# Mutating a nanobody against an Asgard translation initiation factor

The target is translation initiation factor 1A from the Asgard group.

Target sequence: MSPRRKDSSETETFRVRTPRRQDGEIFGIIIQMLGHDRVRVRCEDEEIRVGRIPGRMKKRVWMRVGDTVLVVPWAFQSDEKCDVVWRYRNNEIEWLKSRGILKMF

Starting nanobody, numbered sequentially along the chain: QVQLQESGGGLVQAGGSLRLSCVASGRSIKDDVLVWFRQAPGKERKFVAAITGTLTFYAESVKGRFTISRDNAKNTVHLQMNSLKPEDTAVYYCHSLPNGDDGHYWGKGTQVTVSS

A model of the two together, with the target as the first chain:
């Protein structure tokens, strides 16, 4: 859910995306780059999945081993495959940890 | 194709230490993600620790007590387990995730038993 403001500015709207649990979103950490727009992700439910990076993110978001991401397991092979839907910056990770939303895993 | 052989398990008193080793044969594992899992009787297999390059990752339950490392010259991954608790009792499995494909390989496991 994106915050809405009539008179927004970047200094007033530091907001951190949280997982939409009803949509199957979960946290993960990239542990391996696999090429062909794929990464290996250790997910907070203790599964290790191959994650697909969608084209819109590939062009706009640099990902590397160690990055915290948000993923959605696939409906089929849900313990093996996921889509990457978000990559967090360091200040966002700190915010999530301070609020108890992201546990170290 | 790789074969993984764990060793170093055994019976130890609570508060003690063990060092697990996993030796790989058939190919080099220097570019793999290497993982330790454990499985207690009647329970699901659970993540313990992983190493990718020089980065390491730990389950919360073992953080600060266990250390994963690798020795690429010996094609080996280790798990140093300190301050062991009865809850750590399980079969420990070495797991290799090769670079560049979806394959994965498992060792046969080594039993760790921590008595109180």
């Amino acid at each position: 859910m994106s915050p809405r403001r009539k008179d927004s500015s970047e200094t007033e709207t530091f907001r951190v995306r949280t997982p939409r649990r009803q949509d199957g979103e979960i946290f993960g950490i990239i542990i391996q780059m696999l090429g062909h727009d794929r990464v290996r992700v250790r997910c907070e439910d203790e599964e290790i999945r191959v994650g697909r990076i969608p084209g819109r993110m590939k062009k706009r978001v640099w990902m590397r081993v160690g990055d915290t991401v948000l993923v959605v397991p696939w409906a089929f092979q849900s313990d093996e495959k996921c889509d990457v839907v978000w990559r967090y910056r360091n200040n966002e990770i700190e915010w999530l940890k301070s609020r108890g939303i992201l546990k170290m895993f | 194709q790789v074969q993984l052989q764990e060793s170093g398990g055994g019976l130890v008193q609570a508060g003690g230490s063990l060092r697990l080793s996993c030796v790989a044969s058939g190919r080099s594992i220097k570019d793999d993600v290497l993982v330790w899992f454990r499985q207690a009787p009647g329970k699901e297999r659970k993540f313990v620790a992983a190493i990718t390059g020089t980065l390491t990752f730990y389950a919360e339950s073992v953080k600060g007590r266990f250390t994963i490392s690798r020795d690429n010259a010996k094609n080996t991954v280790h798990l140093q387990m300190n301050s062991l608790k009865p809850e750590d009792t399980a079969v420990y499995y070495c797991h290799s995730l090769p670079n560049g494909d979806d394959g994965h390989y498992w060792g046969k496991g080594t039993q760790v038993t921590v008595s109180s």

All structures and binding outcomes here are computer predictions, not measurements.

## CDR3 and its neighbors

The first candidate makes the mutation D101T in CDR3, where the aspartate has no lasting contact with the target. Predicted binding is much stronger, and this becomes the reference, the best design so far. The backbones of T101 and its neighbor D102 now hydrogen-bond to target R40, while framework residues K46 and F47 engage target E46. T52 in CDR2 loses its packing against target I31. A small, neutral side chain may help the loop settle against the target.

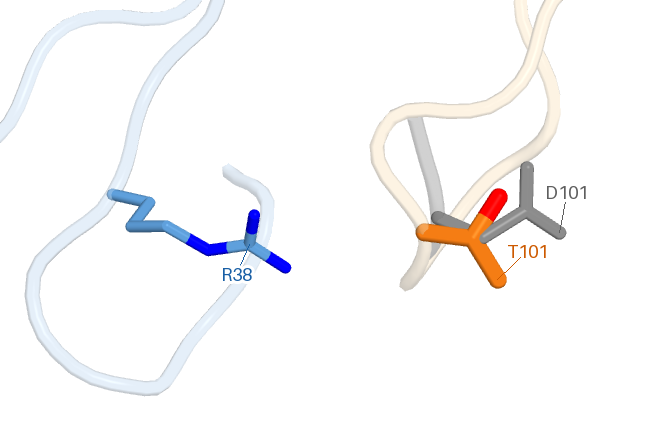
D101T near target R38, with the old side chain in gray, the new one in orange and the target in blue. Dashes in these pictures mark polar contacts in a single prediction; a bond that most other predictions lack is treated as absent in the text.

G103R replaces a CDR3 glycine whose backbone hydrogen-bonds to target R40. The mutation is computed to be unfavorable and is dropped. The bond survives, so the cost may come from losing glycine's flexibility or bringing positive charge near a target arginine.

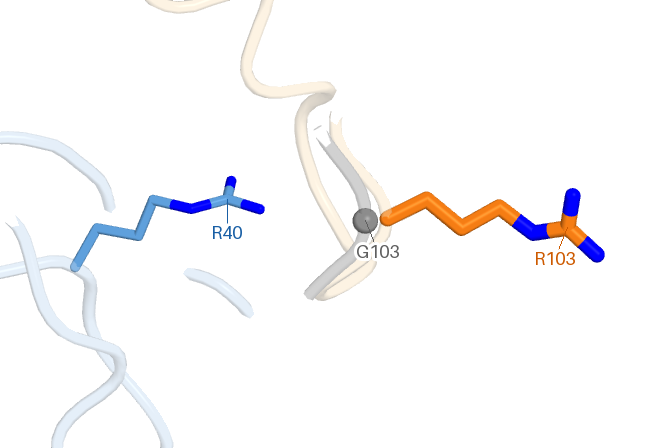
G103R beside target R40.

The next candidate combines L55K in CDR2 with N99Q and H104K in CDR3. L55 rests against target V65, N99 grazes target Q32 and M33, and H104 has no consistent partner. Predicted binding is stronger, and all three carry forward. K55 keeps the V65 contact and hydrogen-bonds to that residue's backbone, Q99 brushes Q32, and K104 forms a salt bridge with target E80. Binder D102 loses a contact with target V50. The new polar interactions may help, but no single mutation can take the credit.

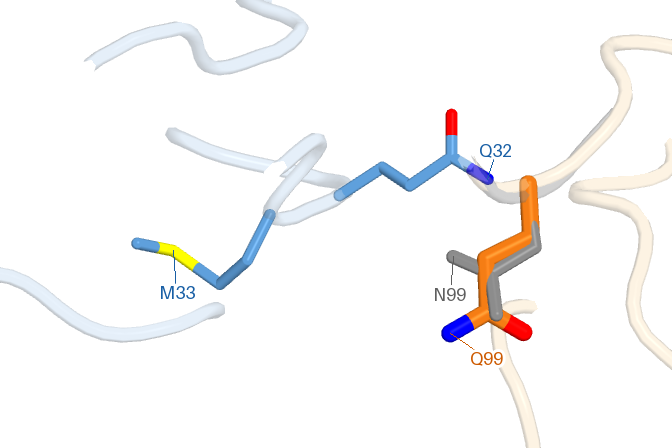
N99Q with target Q32 and M33.

P98K changes a CDR3 proline whose backbone hydrogen-bonds to target R40. Predicted binding is about the same, so the reference keeps proline. Lysine makes the same bond, suggesting that the main chain does the work here.

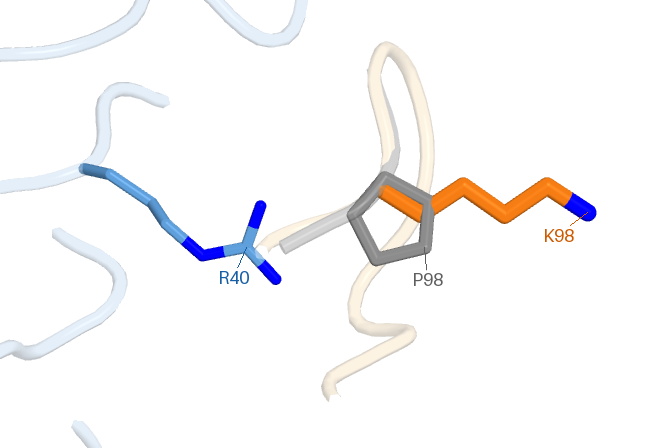
P98K next to target R40.

T101I returns to the threonine whose backbone also bonds to target R40. This candidate has weaker predicted binding and is set aside. Isoleucine only skims target R40 and V50, while binder D102 loses a salt bridge with target K81 and G103 loses its bond to R40. Both threonine and isoleucine branch close to the backbone, so threonine's smaller size or its hydroxyl probably matters in this polar spot.

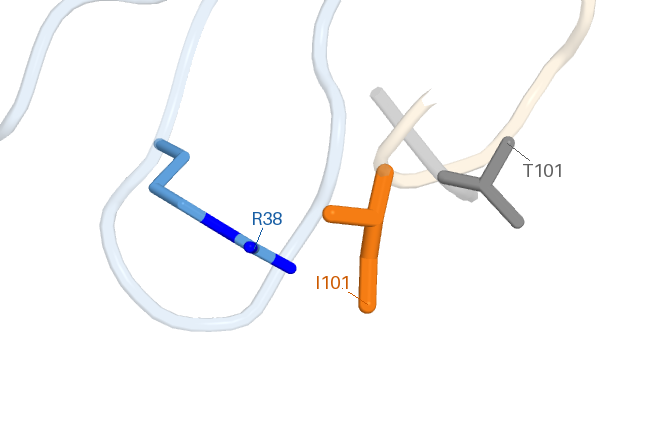
T101I near target R38.

## CDR2 and the patch around target I31 and V65

T52N alters a CDR2 residue that hydrogen-bonds to the backbone of target I31. It is computed to be favorable and joins the reference. Asparagine bonds to the same backbone, so the contacts do not explain the gain, though its amide may offer better geometry.

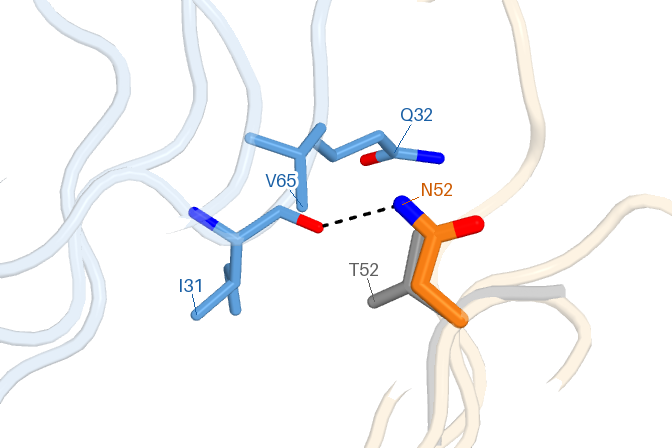
T52N among target I31, Q32 and V65.

K55I and D102E arrive together. K55 lies against target V65, while D102 bonds through its backbone to target R40 and forms a salt bridge with target K81. Predicted binding is stronger, and the pair is kept. I55 still meets V65, but E102 has no persistent target contact. A hydrophobic isoleucine is a plausible partner for valine, although the two effects cannot be separated.

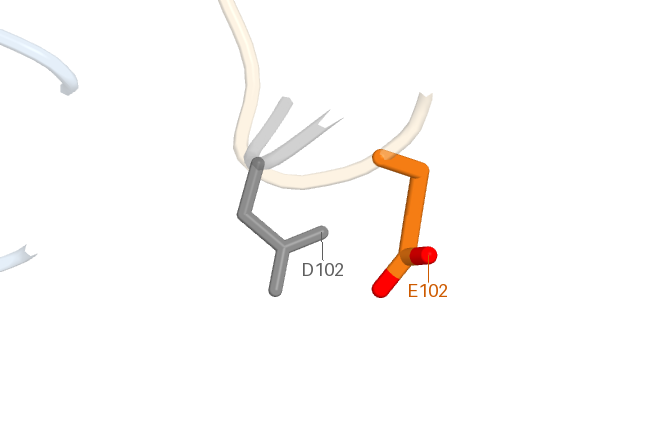
D102E, with the old binder laid onto the new pose and no target residue close enough to draw.

In CDR1, V33N swaps a valine that sits against target Q32. Predicted binding hardly changes, and valine stays. Asparagine retains that contact and adds a hydrogen bond to the backbone of target I31. The bond may only repay the cost of taking a polar group out of water.

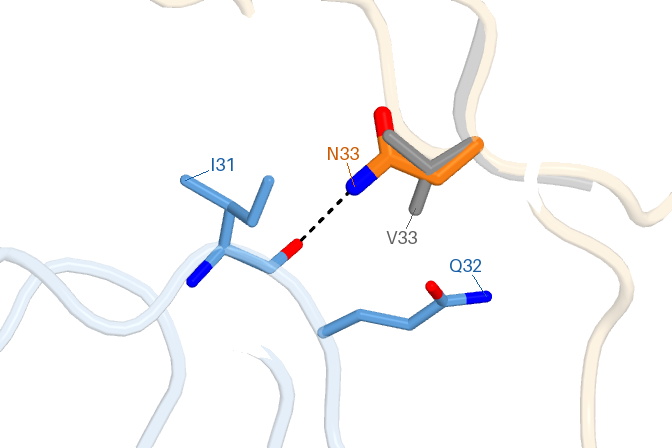
V33N with target I31 and Q32.

Another candidate joins I55M and A59Y in CDR2 with G100Y in CDR3. I55 contacts target V65, A59 lightly touches target R42 and F105, and G100 grazes target L34 and R40. The combination is computed to be unfavorable and is dropped.

M55 stays on V65, Y59 meets target E46, and Y100 brushes target L34 and R38. Binder F47 trades its hydrogen bond to E46 for packing, and E102 reaches R38. F57 loses target G66, and Q99 loses a bond to the backbone of target M33. The added bulk may displace useful contacts, but the cause is not isolated.

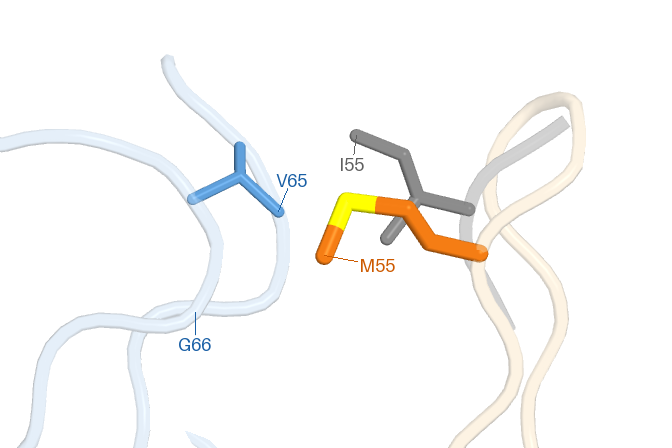
I55M beside target V65 and G66.

N52F, F57D and T101E change CDR2 and CDR3 at once. N52 bonds to the backbone of target I31, and F57 covers target I29, I31, V65 and G66. In the current reference, T101 hydrogen-bonds to target R38 and nestles against R38 and V50. Predicted binding is far weaker, and none of the three is kept.

The nanobody shifts its pose. F52 lies against I31 and V65 without the hydrogen bond, D57 forms a salt bridge with target R42 and touches F105, and E101 only skims target L34 and R40. Binder K46 gains a salt bridge with target E47, but I55 leaves V65 and L97 leaves target I48. The new charge pairs seem a poor trade for the lost packing and hydrogen bonds, though the blame cannot be divided.

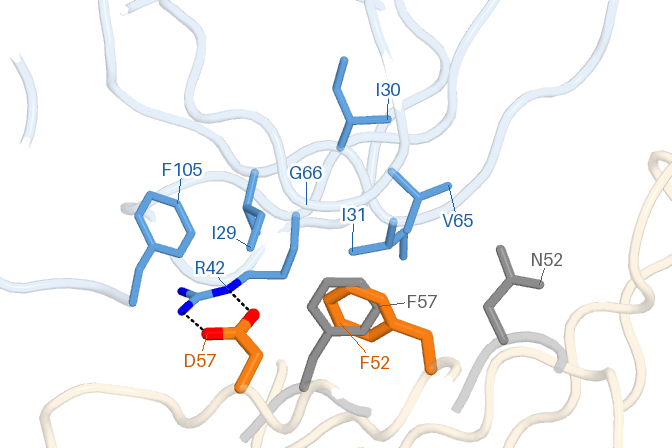
F57D and N52F with target I29, I30, I31, R42, V65, G66 and F105.

A59S adds a hydroxyl to the CDR2 alanine that brushes target R42 and F105. The mutation is computed to be neutral, so alanine remains. Serine makes the same glancing contacts, and its hydroxyl apparently finds nothing useful to do.

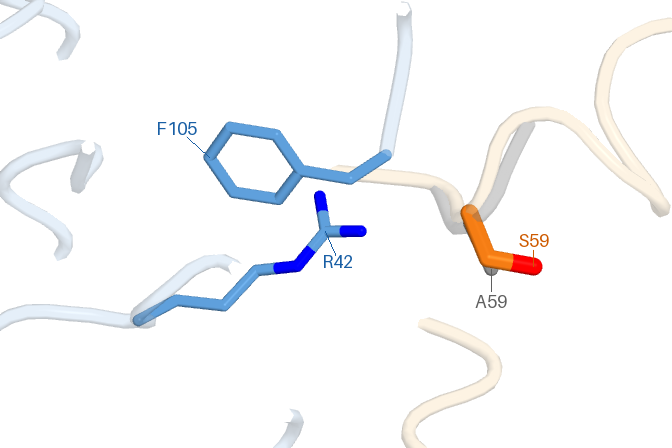
A59S near target R42 and F105.

## CDR1 at target Q32, and the flanks of CDR3

V33K puts a long, charged side chain in place of the CDR1 valine against target Q32. Predicted binding is much weaker, and the reference stands. The complex cannot be modelled reliably, so there are no new contacts to interpret. Crowding, or repulsion from nearby target R40, is a possible cause.

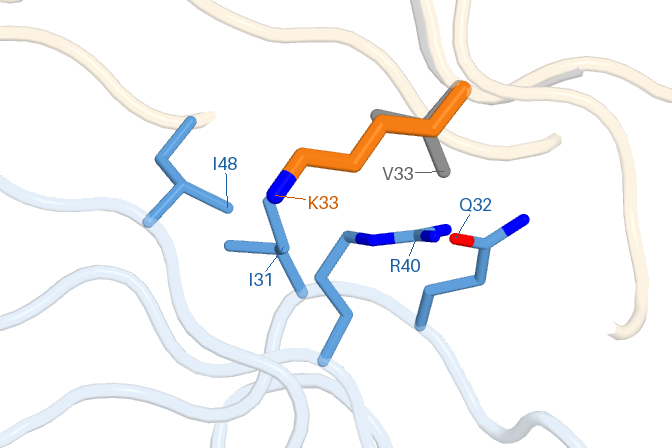
V33K laid onto the earlier design's pose, with target I31, Q32, R40 and I48.

V33P is paired with I55L, changing the residues that meet target Q32 and V65, respectively. Together they are computed to be unfavorable and go no further. Both keep their partners, but binder P98 loses its backbone hydrogen bond to Q32. Proline's rigid ring could disturb the neighboring loop, although leucine may contribute too.

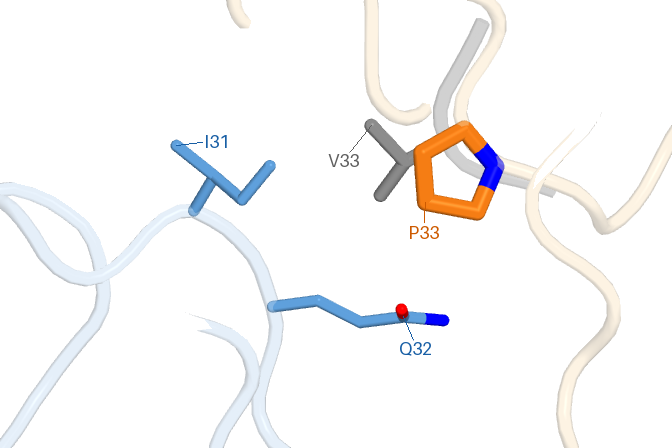
V33P with target I31 and Q32.

K104A trims a CDR3 lysine that no longer holds a regular target contact in the reference. Predicted binding is essentially unchanged, and lysine stays. Alanine finds no partner either, suggesting that the earlier salt bridge with target E80 is not needed in this design.

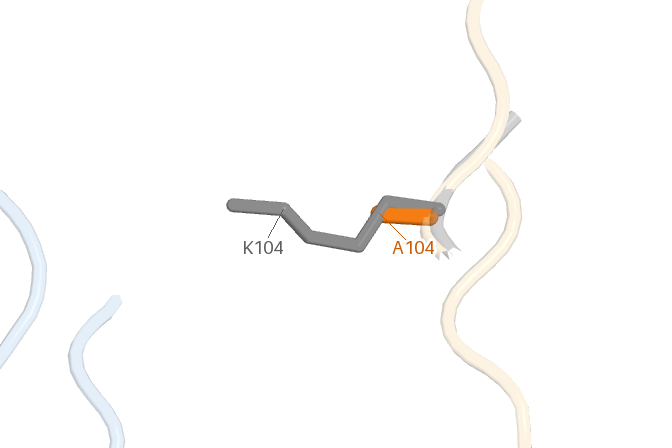
K104A, with no target residue close enough to draw.

G100W places a large ring system where the CDR3 glycine grazes target L34 and R40. The result is computed to be neutral, and glycine is retained. Tryptophan settles against target L34 and G35, and binder E102 gains contact with target R38. There seems to be room for bulk here, but the extra packing brings no predicted benefit.

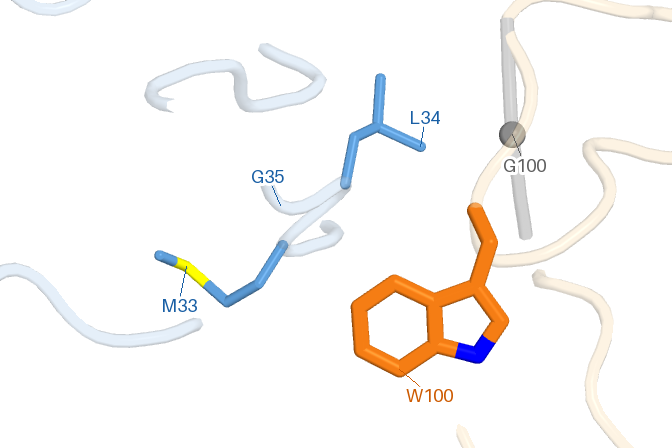
G100W alongside target M33, L34 and G35.

V33W brings the same large side chain to CDR1, replacing the valine against target Q32. Here predicted binding is far weaker, and the candidate is discarded. W33 contacts target I31 and Q32 and hydrogen-bonds to the I31 backbone, while binder N52 loses its own bond there. F57 gains target R42, but K46 loses target E46, and F47 exchanges its E46 hydrogen bond for packing. Since asparagine is tolerated and lysine is not, position 33 probably needs a compact side chain.

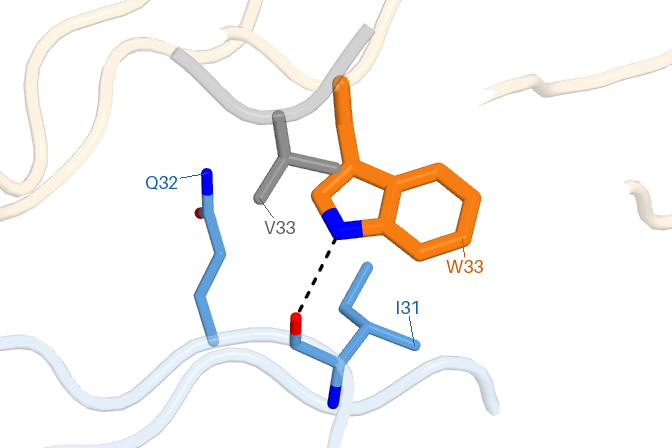
V33W with target I31 and Q32.

## The whole interface

The best design carries T52N, L55I, N99Q, D101T, D102E and H104K. Its predicted binding is much stronger than that of the starting nanobody, and its interface is modelled with confidence.

Final sequence: QVQLQESGGGLVQAGGSLRLSCVASGRSIKDDVLVWFRQAPGKERKFVAAINGTITFYAESVKGRFTISRDNAKNTVHLQMNSLKPEDTAVYYCHSLPQGTEGKYWGKGTQVTVSS

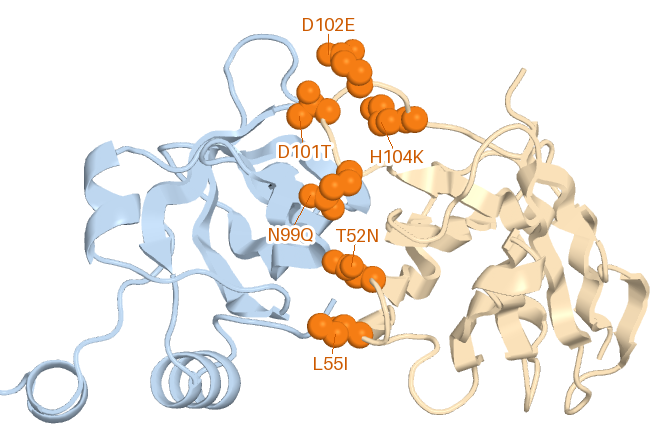
The final complex, with the target in pale blue, the binder in pale orange and side chains that differ from the start as orange spheres.

The predictions favor small, neutral, polar residues at two binder positions: T101 against target R38 and V50, and N52 bonding to the backbone of target I31. These have the clearest support, since each improves predicted binding on its own.

Around them, the models favor hydrophobic cover, although these positions are not tested singly. Binder F57 spans target I29, I31, V65 and G66, I55 meets V65, and V35, F37 and L97 gather on target I48. CDR3 adds hydrogen bonds from the backbones of L97 and P98 to target Q32, from P98 to R40, and from Q99 to Q32 and M33. In the framework, K46 and F47 engage target E46, F47 also rests on R42, and E60 touches target M104 and F105.

The predictions also favor a compact valine or asparagine at binder position 33 and glycine at 103, while 59, 98, 100 and 104 each tolerate a substitution without gain. They argue against lysine or tryptophan at 33, isoleucine at 101, arginine at 103, and combinations that trade the hydrophobic CDR2 contacts for salt bridges.